The target is a DUF1801 domain-containing protein from Macrococcus.

Target sequence: MNQETVYMDEFVSKLCDDKRTQFQQLYQLFKETSGYEGVLWGPSMVGFGEYHYEIDEKFEGDAPLVAFAIKKNKISLYLAPDNDERDVLLKSLGKHTVGKTCVYINQIEDIDTEVLKALIKSTMQYLKKKYQKT

Starting nanobody, numbered sequentially rather than by an antibody scheme: QVQLQESGGGLVQAGGSLRLSCAVSGSTDLIDIIDWYRQAPGKQRELVASLLDGVLAAYADSVKGRFTITRDNAKNTVYLQMNSLKPEDTAVYYCHARSDLIYTEEGDLEYWGQGTQVTVSS

Here is the predicted structure of the unmutated complex.
């Protein structure tokens, strides 16, 4: 689960100016769009919300509904990959690379933030429908 | 370009504990996922635990509740804490590192450690 959730302010204070600006913009965008406060999941992943997933009844774990991480050379966006609406929205996002799990961008200025907001909403709706059924 | 060095294996009695270590060095910015696999004699190598970005862990049902995967960011080392060990856990344990990137013409990036033997006596 969360291993280092108590150090958000200290983490932010140690970022260089460019990365701190990217962090603050992404944090506000994710917070306002998701409705959750961000929580550090380990050293650099800022997660919003939480769900429990199971894969074929063989693997399971916990994850945030959506998250971002600012890394040395990229920004990772944690937007669940098995959502058909995500693939449609990504076509309008701007410059990005798609991984098996994450979407990667270089900087927030390269993308349309309204599309990112739509991606966040879509991901949360998809995961709640898939994993929070009655 | 990425080197993985496992340690911490050995002989232990059933019910005991061991902590395996995987030290990761080299061009680590290309690595998103660290896994532990194991291979028992006469069996295929199987995934035991996975750690995405040092924080999102998943476990095989056979080890859930007994094994914990974590990362020490300061040492760039991934651990597998193995508790309540059973003879069935006897295997060579391998550290595995991989990228999250989708297949390209340049091929997938993955790396394996040399393995460390874990033997659980009854």
């Amino acid at each position: 689960m969360n291993q280092e959730t108590v150090y958000m302010d200290e983490f932010v204070s140690k970022l260089c100016d460019d990365k701190r600006t990217q962090f603050q913009q992404l944090y506000q965008l994710f917070k306002e769009t998701s409705g959750y406060e961000g929580v550090l999941w380990g050293p650099s992943m800022v997660g919003f919300g939480e769900y429990h997933y199971e894969i074929d009844e063989k693997f399971e774990g916990d994850a945030p509904l959506v998250a971002f991480a600012i890394k040395k050379n990229k920004i990772s966006l944690y937007l669940a990959p098995d959502n058909d609406e995500r693939d449609v929205l990504l076509k309008s996002l701007g410059k990005h690379t798609v991984g098996k799990t994450c979407v990667y961008i270089n900087q927030i200025e390269d993308i349309d933030t309204e599309v990112l907001k739509a991606l966040i909403k879509s991901t949360m709706q998809y995961l709640k429908k898939k994993y929070q059924k009655t | 370009q990425v080197q993985l060095q496992e340690s911490g294996g050995g002989l232990v009695q059933a019910g005991g504990s061991l902590r395996l270590s995987c030290a990761v060095s080299g061009s680590t910015d290309l690595i998103d996922i660290i896994d532990w696999y194991r291979q028992a004699p006469g069996k295929q190598r199987e995934l035991v635990a996975s750690l995405l970005d040092g924080v999102l862990a998943a476990y095989a049902d056979s080890v859930k509740g007994r094994f914990t995967i974590t990362r020490d960011n300061a040492k760039n080392t991934v651990y597998l804490q193995m508790n309540s060990l059973k003879p069935e856990d006897t295997a060579v344990y391998y550290c595995h590192a991989r990228s999250d990137l989708i297949y390209t013409e340049e091929g997938d990036l993955e790396y394996w450690g040399q393995g460390t033997q874990v033997t659980v006596s009854s």

Every structure and binding outcome described here is a computational prediction, not a measurement.

## V55W

The binder's Val55, in CDR2, rests against Trp41, Gly42 and Met45 of the target. With tryptophan in its place, predicted binding is reduced, and the model finds no reliable placement for the nanobody. The patch is hydrophobic, but it probably lacks room for an indole ring at this position.

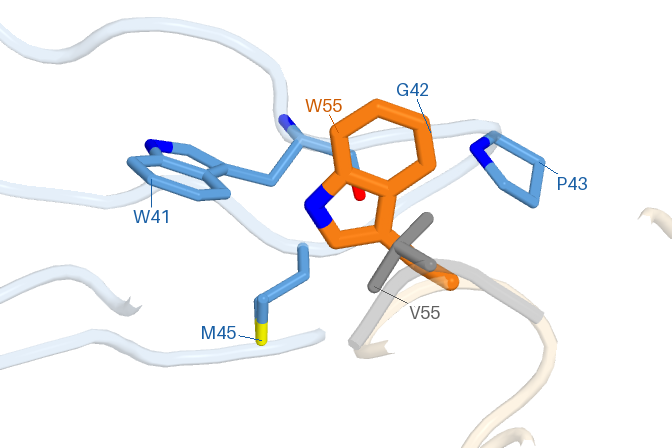
V55W beside target Trp41, Gly42, Pro43 and Met45, with the old side chain in gray, the new one in orange and the target's residues in blue. Here and below, any dashes link polar atoms that lie close in one sampled model; only those that persist from model to model count as bonds in the text.

## D100Q

Asp100 in CDR3 lies against target Gly99, Lys100, Thr101 and Tyr104. It hydrogen-bonds to the target's backbone from Lys100 to Cys102 and to the hydroxyls of Thr101 and Tyr104. The glutamine variant ranks far lower, and its binding mode is uncertain. In this parent, the loop may be unable to accommodate a longer, uncharged side chain while keeping those bonds.

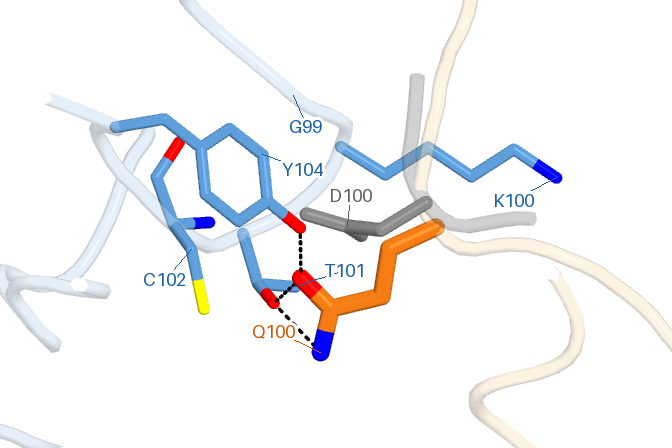
D100Q with target residues Gly99 to Cys102 and Tyr104.

## G54K

This mutation puts lysine at Gly54, a CDR2 residue with no lasting contact with the target. The calculation disfavors it and yields no dependable complex. Glycine allows backbone angles that other residues resist, so the mutation may strain the turn between the binder's Asp53 and Val55, both of which touch the target.

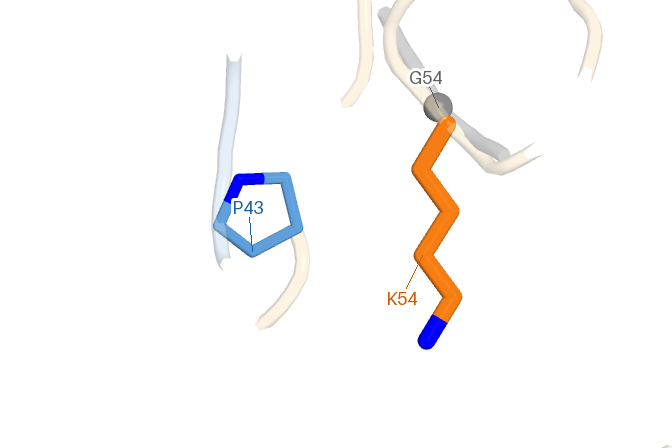
G54K near target Pro43.

## L56D+Y59W+D100T

In CDR2, Leu56 contacts target Trp41 and Met45, while Tyr59 only grazes target Lys58, Phe59 and Glu60. Asp100 in CDR3 holds the hydrogen bonds around target Thr101. With all three replaced, the nanobody is far less likely to bind, by the model, and has no well-defined position. A carboxylate on a hydrophobic patch is a plausible cost, but the three effects cannot be separated.

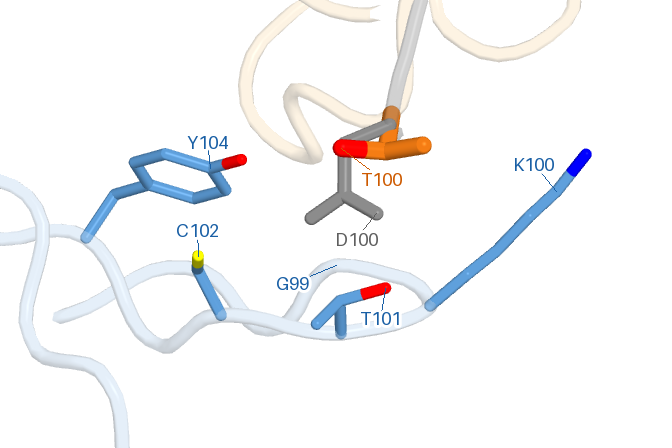
D100T, with the variant superimposed on the parent's pose, beside target Gly99 to Cys102 and Tyr104.

## S99W

Ser99 in CDR3, which just brushes target Lys100, becomes tryptophan. Computed binding goes down, and no trustworthy arrangement emerges. Serine has little direct contact to lose, so the bulky ring may instead disturb the loop that presents the neighboring Asp100.

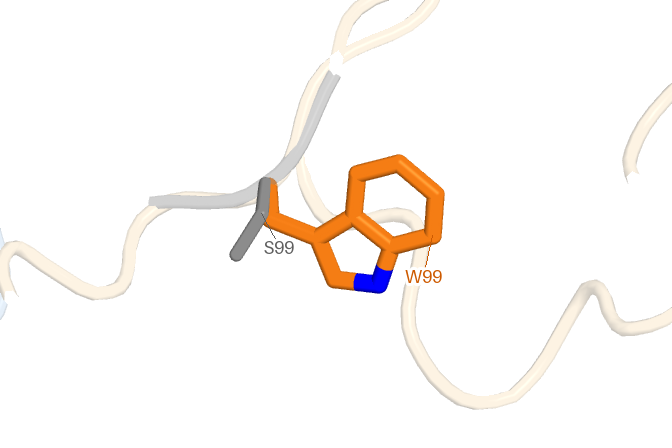
S99W, with no target residue near enough to be shown.

## I102E+T104P

Both mutations fall in CDR3, where Ile102 leans on target Gly99 and Lys100 and Thr104 makes no persistent contact. Predicted binding is improved, and this variant replaces the starting design as the parent.

Neither Glu102 nor Pro104 engages the target steadily, so the contacts do not explain the gain. Proline may restrict the loop's flexibility, and glutamate may suit the positive charge around target Lys100, but neither is tested alone.

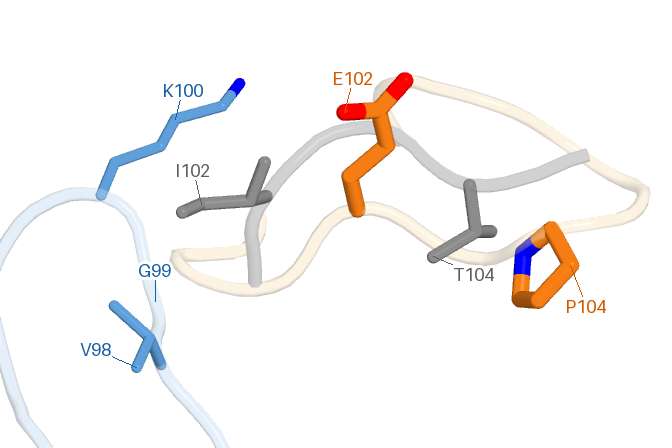
I102E+T104P with target Val98, Gly99 and Lys100.

## D32W+Y59T+L101Y

In the parent, Asp32 of CDR1 forms a salt bridge with target Lys74, Tyr59 of CDR2 shares a backbone hydrogen bond with target Glu60, and Leu101 of CDR3 touches target Tyr104. The triple variant ranks lower.

Trp32 finds no steady partner, and Thr59 loses the backbone bond. Tyr101 reaches target Thr97 as well as Tyr104, the binder's Asp29 meets target Lys72 and Asn73, and its Ile31 meets target Tyr104. The added contacts apparently fail to repay the lost polar ones, though no single mutation can be blamed.

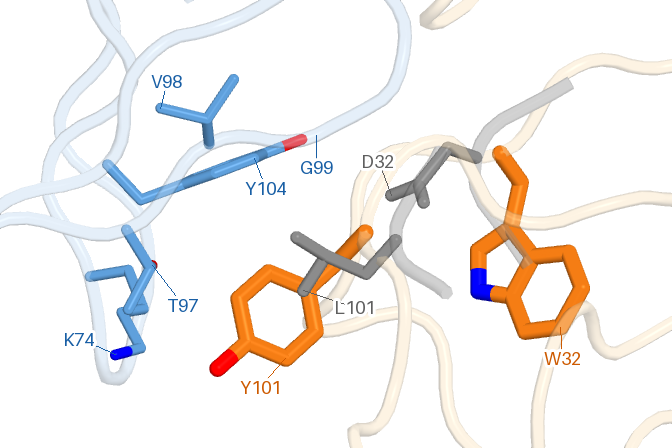
L101Y and D32W with target Lys74, Thr97, Val98, Gly99 and Tyr104.

## A58T

Ala58 in CDR2 sits against target Tyr53. Threonine here is favored by the calculation and is carried forward. It hydrogen-bonds to that tyrosine and contacts target Phe59. The likely advantage is that one small side chain offers both a hydroxyl for a polar partner and a methyl group for an aromatic surface.

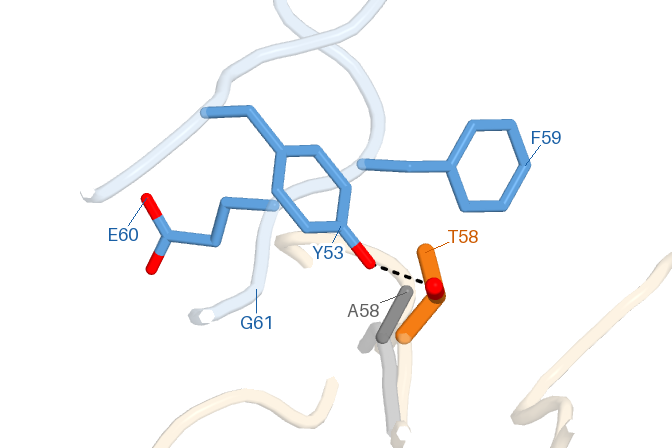
A58T among target Tyr53, Phe59, Glu60 and Gly61.

## Y59I

Isoleucine replaces the binder's Tyr59, whose backbone pairs with that of target Glu60. Computed binding goes up, and Ile59 joins the parent. The pairing persists, and the binder's Ala57 gains a backbone hydrogen bond to target Tyr53. Because the new side chain makes no contact of its own, it probably acts indirectly, by adjusting how this stretch of CDR2 lies along the target.

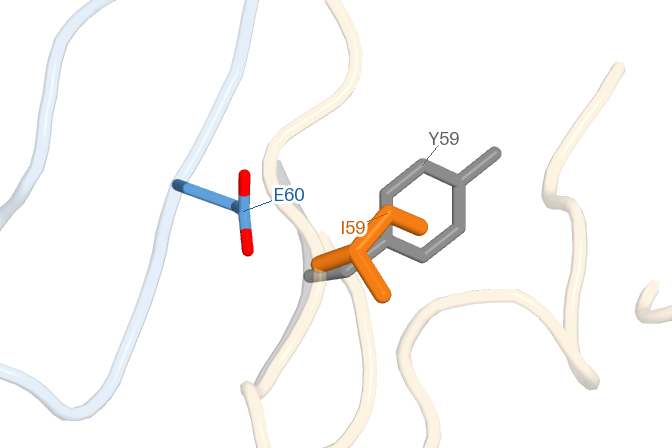
Y59I next to target Glu60.

## I34E

Ile34 in CDR1 has no regular partner on the target. Changing it to glutamate leaves predicted binding essentially unchanged, and the parent stays as it is. Glu34 also makes no steady contact, which may be why so large a change in chemistry matters so little.

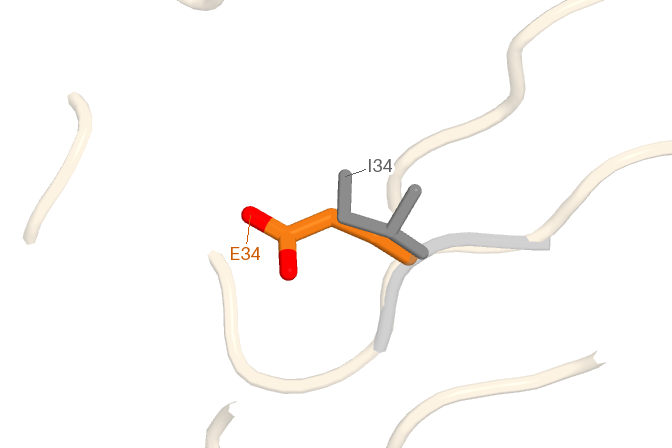
I34E, with no target residue within drawing distance.

## R98Q+D100Q

Two CDR3 residues become glutamine: Arg98, which has no stable target contact, and Asp100, which bonds to the target's Lys100 to Cys102 loop and Tyr104. The variant ranks about level with the parent and is not kept.

Gln100 preserves the bonds to the loop and touches target Tyr104 without hydrogen-bonding to it. The binder's Gln98 and the backbone of its Ser99 each gain a bond to target Lys100. D100Q is thus tolerated here despite its large cost in the starting design, perhaps because of R98Q or the mutations adopted in between.

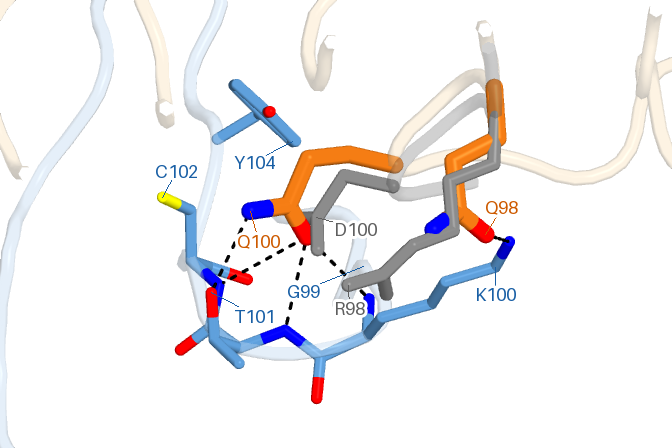
R98Q+D100Q with target Gly99 to Cys102 and Tyr104.

## D53P

Asp53 in CDR2 makes a salt bridge with target Lys71, and it both touches and hydrogen-bonds to target Tyr78. Proline at this position is strongly disfavored by the calculation, which no longer settles on a complex. Proline can supply neither polar interaction, and its ring may also distort the turn.

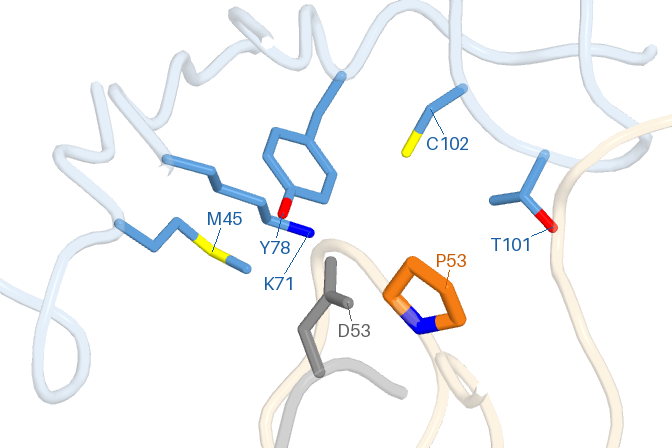
D53P, overlaid on the parent's pose, with target Met45, Lys71, Tyr78, Thr101 and Cys102.

## I59V

This mutation trims one carbon from the binder's Ile59, the backbone partner of target Glu60. By the model, the variant is less likely to bind. Val59 keeps the same hydrogen bond, so the contacts leave the difference unexplained. Both residues are beta-branched, which suggests that branching alone does not account for isoleucine's advantage.

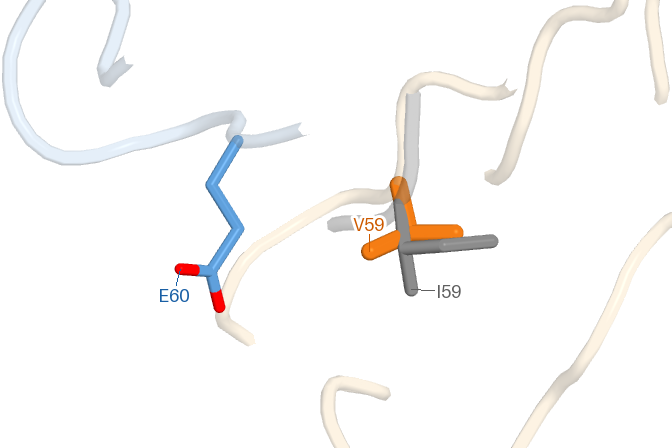
I59V next to target Glu60.

## L30R+I34E+D100Q

Leu30 and Ile34 in CDR1 make no sustained target contact, whereas Asp100 in CDR3 is bonded to the loop around target Thr101. Mutated together, they give a variant that ranks higher and becomes the parent.

Arg30 and Glu34 likewise lack steady partners. Gln100 keeps the loop bonds and lies against target Cys102 and Tyr104. Elsewhere in the binder, Thr58 settles against target Tyr53, and the Ser99 backbone bonds to target Lys100. A subtly better fit may underlie the gain, which cannot be assigned to any one mutation.

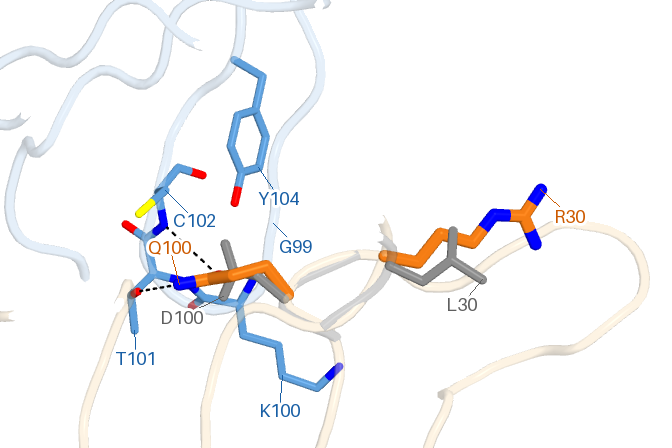
D100Q and L30R, shown with target Gly99 to Cys102 and Tyr104.

## S99F

Phenylalanine replaces Ser99 of CDR3, whose backbone now bonds to target Lys100. Predicted binding is sharply reduced. Phe99 loses that bond and makes only glancing contact with the lysine. As with tryptophan earlier, a large ring probably shifts the loop from the shape that fits the target.

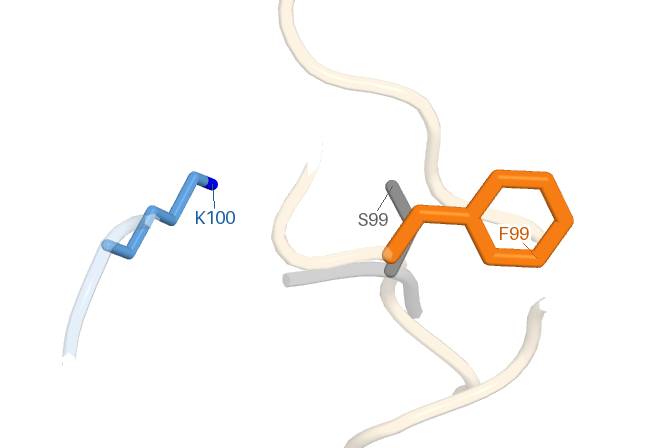
S99F beside target Lys100.

## Q100D

The binder's Gln100, bonded to the target's Lys100 to Cys102 loop and touching its Tyr104, reverts to aspartate. Computed binding stays about the same, and the parent keeps glutamine.

Asp100 restores the hydrogen bond to target Tyr104. The binder also gains a salt bridge from Asp32 to target Lys74 and a contact from Leu101 to target Thr97, but loses its Ser99 backbone bond. These changes appear to balance, suggesting that the gain from L30R+I34E+D100Q owes more to the CDR1 mutations than to glutamine.

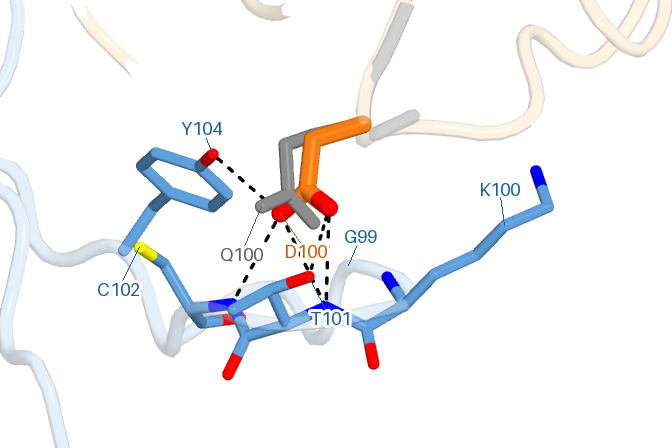
Q100D with target Gly99 to Cys102 and Tyr104.

## L56Y+L101M

Leu56 in CDR2 nestles against target Trp41, Met45 and Ala63, and Leu101 in CDR3 rests on target Tyr104. The double variant ranks far below the parent and cannot be placed with confidence. Tyrosine may be too large or too polar for the site that Leu56 fills, although methionine could share the responsibility.

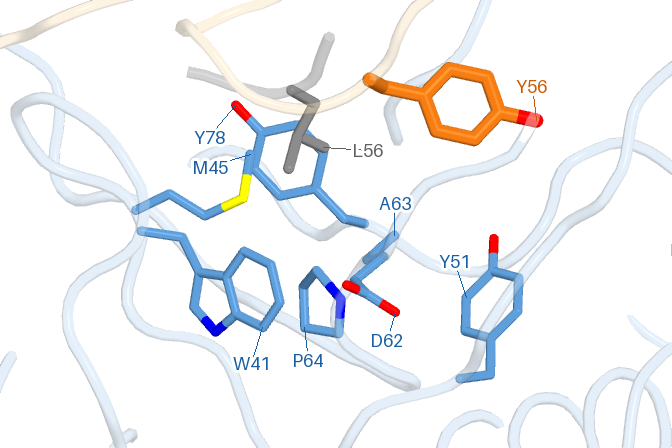
L56Y among target residues including Trp41, Met45, Tyr51, Ala63 and Tyr78.

## What the target wants from a binder

The best design carries L30R+I34E+A58T+Y59I+D100Q+I102E+T104P. It ranks far higher than the starting nanobody, and its interface is predicted with confidence.

Final sequence: QVQLQESGGGLVQAGGSLRLSCAVSGSTDRIDIEDWYRQAPGKQRELVASLLDGVLATIADSVKGRFTITRDNAKNTVYLQMNSLKPEDTAVYYCHARSQLEYPEEGDLEYWGQGTQVTVSS

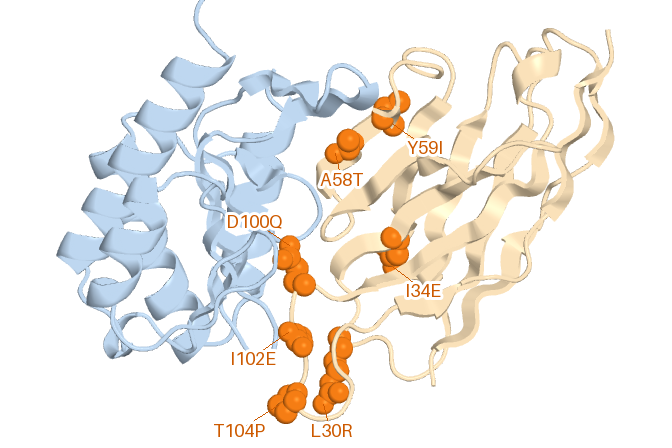
The final complex, with the target in pale blue, the binder in pale orange and the side chains that differ from the start as orange spheres.

In CDR2, the predictions favor aspartate at 53, facing target Lys71 and Tyr78, and modest aliphatic side chains at 55 and 56, covering target Trp41 and Met45. Threonine at 58 suits target Tyr53 and Phe59. At binder position 59, which pairs with the backbone of target Glu60, isoleucine is preferred to tyrosine or valine. The framework extends this surface, although no variant tests it: Leu47 and Ala60 touch target Phe59, Asp61 bonds to the backbone of target Lys58, and Lys64 forms a salt bridge with target Glu60.

In CDR3, the model favors a small serine at 99 and a residue at 100 that can hydrogen-bond to the target's Lys100 to Cys102 loop. Aspartate and glutamine serve about equally in the final design, but aspartate is much preferred in the starting one. The binder's Leu101 rests on target Tyr104, and its Asp108 pairs with target Lys100. Glu102 and Pro104 of the binder are favored as a pair despite making no steady contact.

The predictions argue against large aromatic rings at binder positions 55 and 99, proline at 53 and lysine in place of Gly54. Replacing the binder's Asp32, Leu56 or Leu101 also looks risky, though that evidence comes only from combined mutations.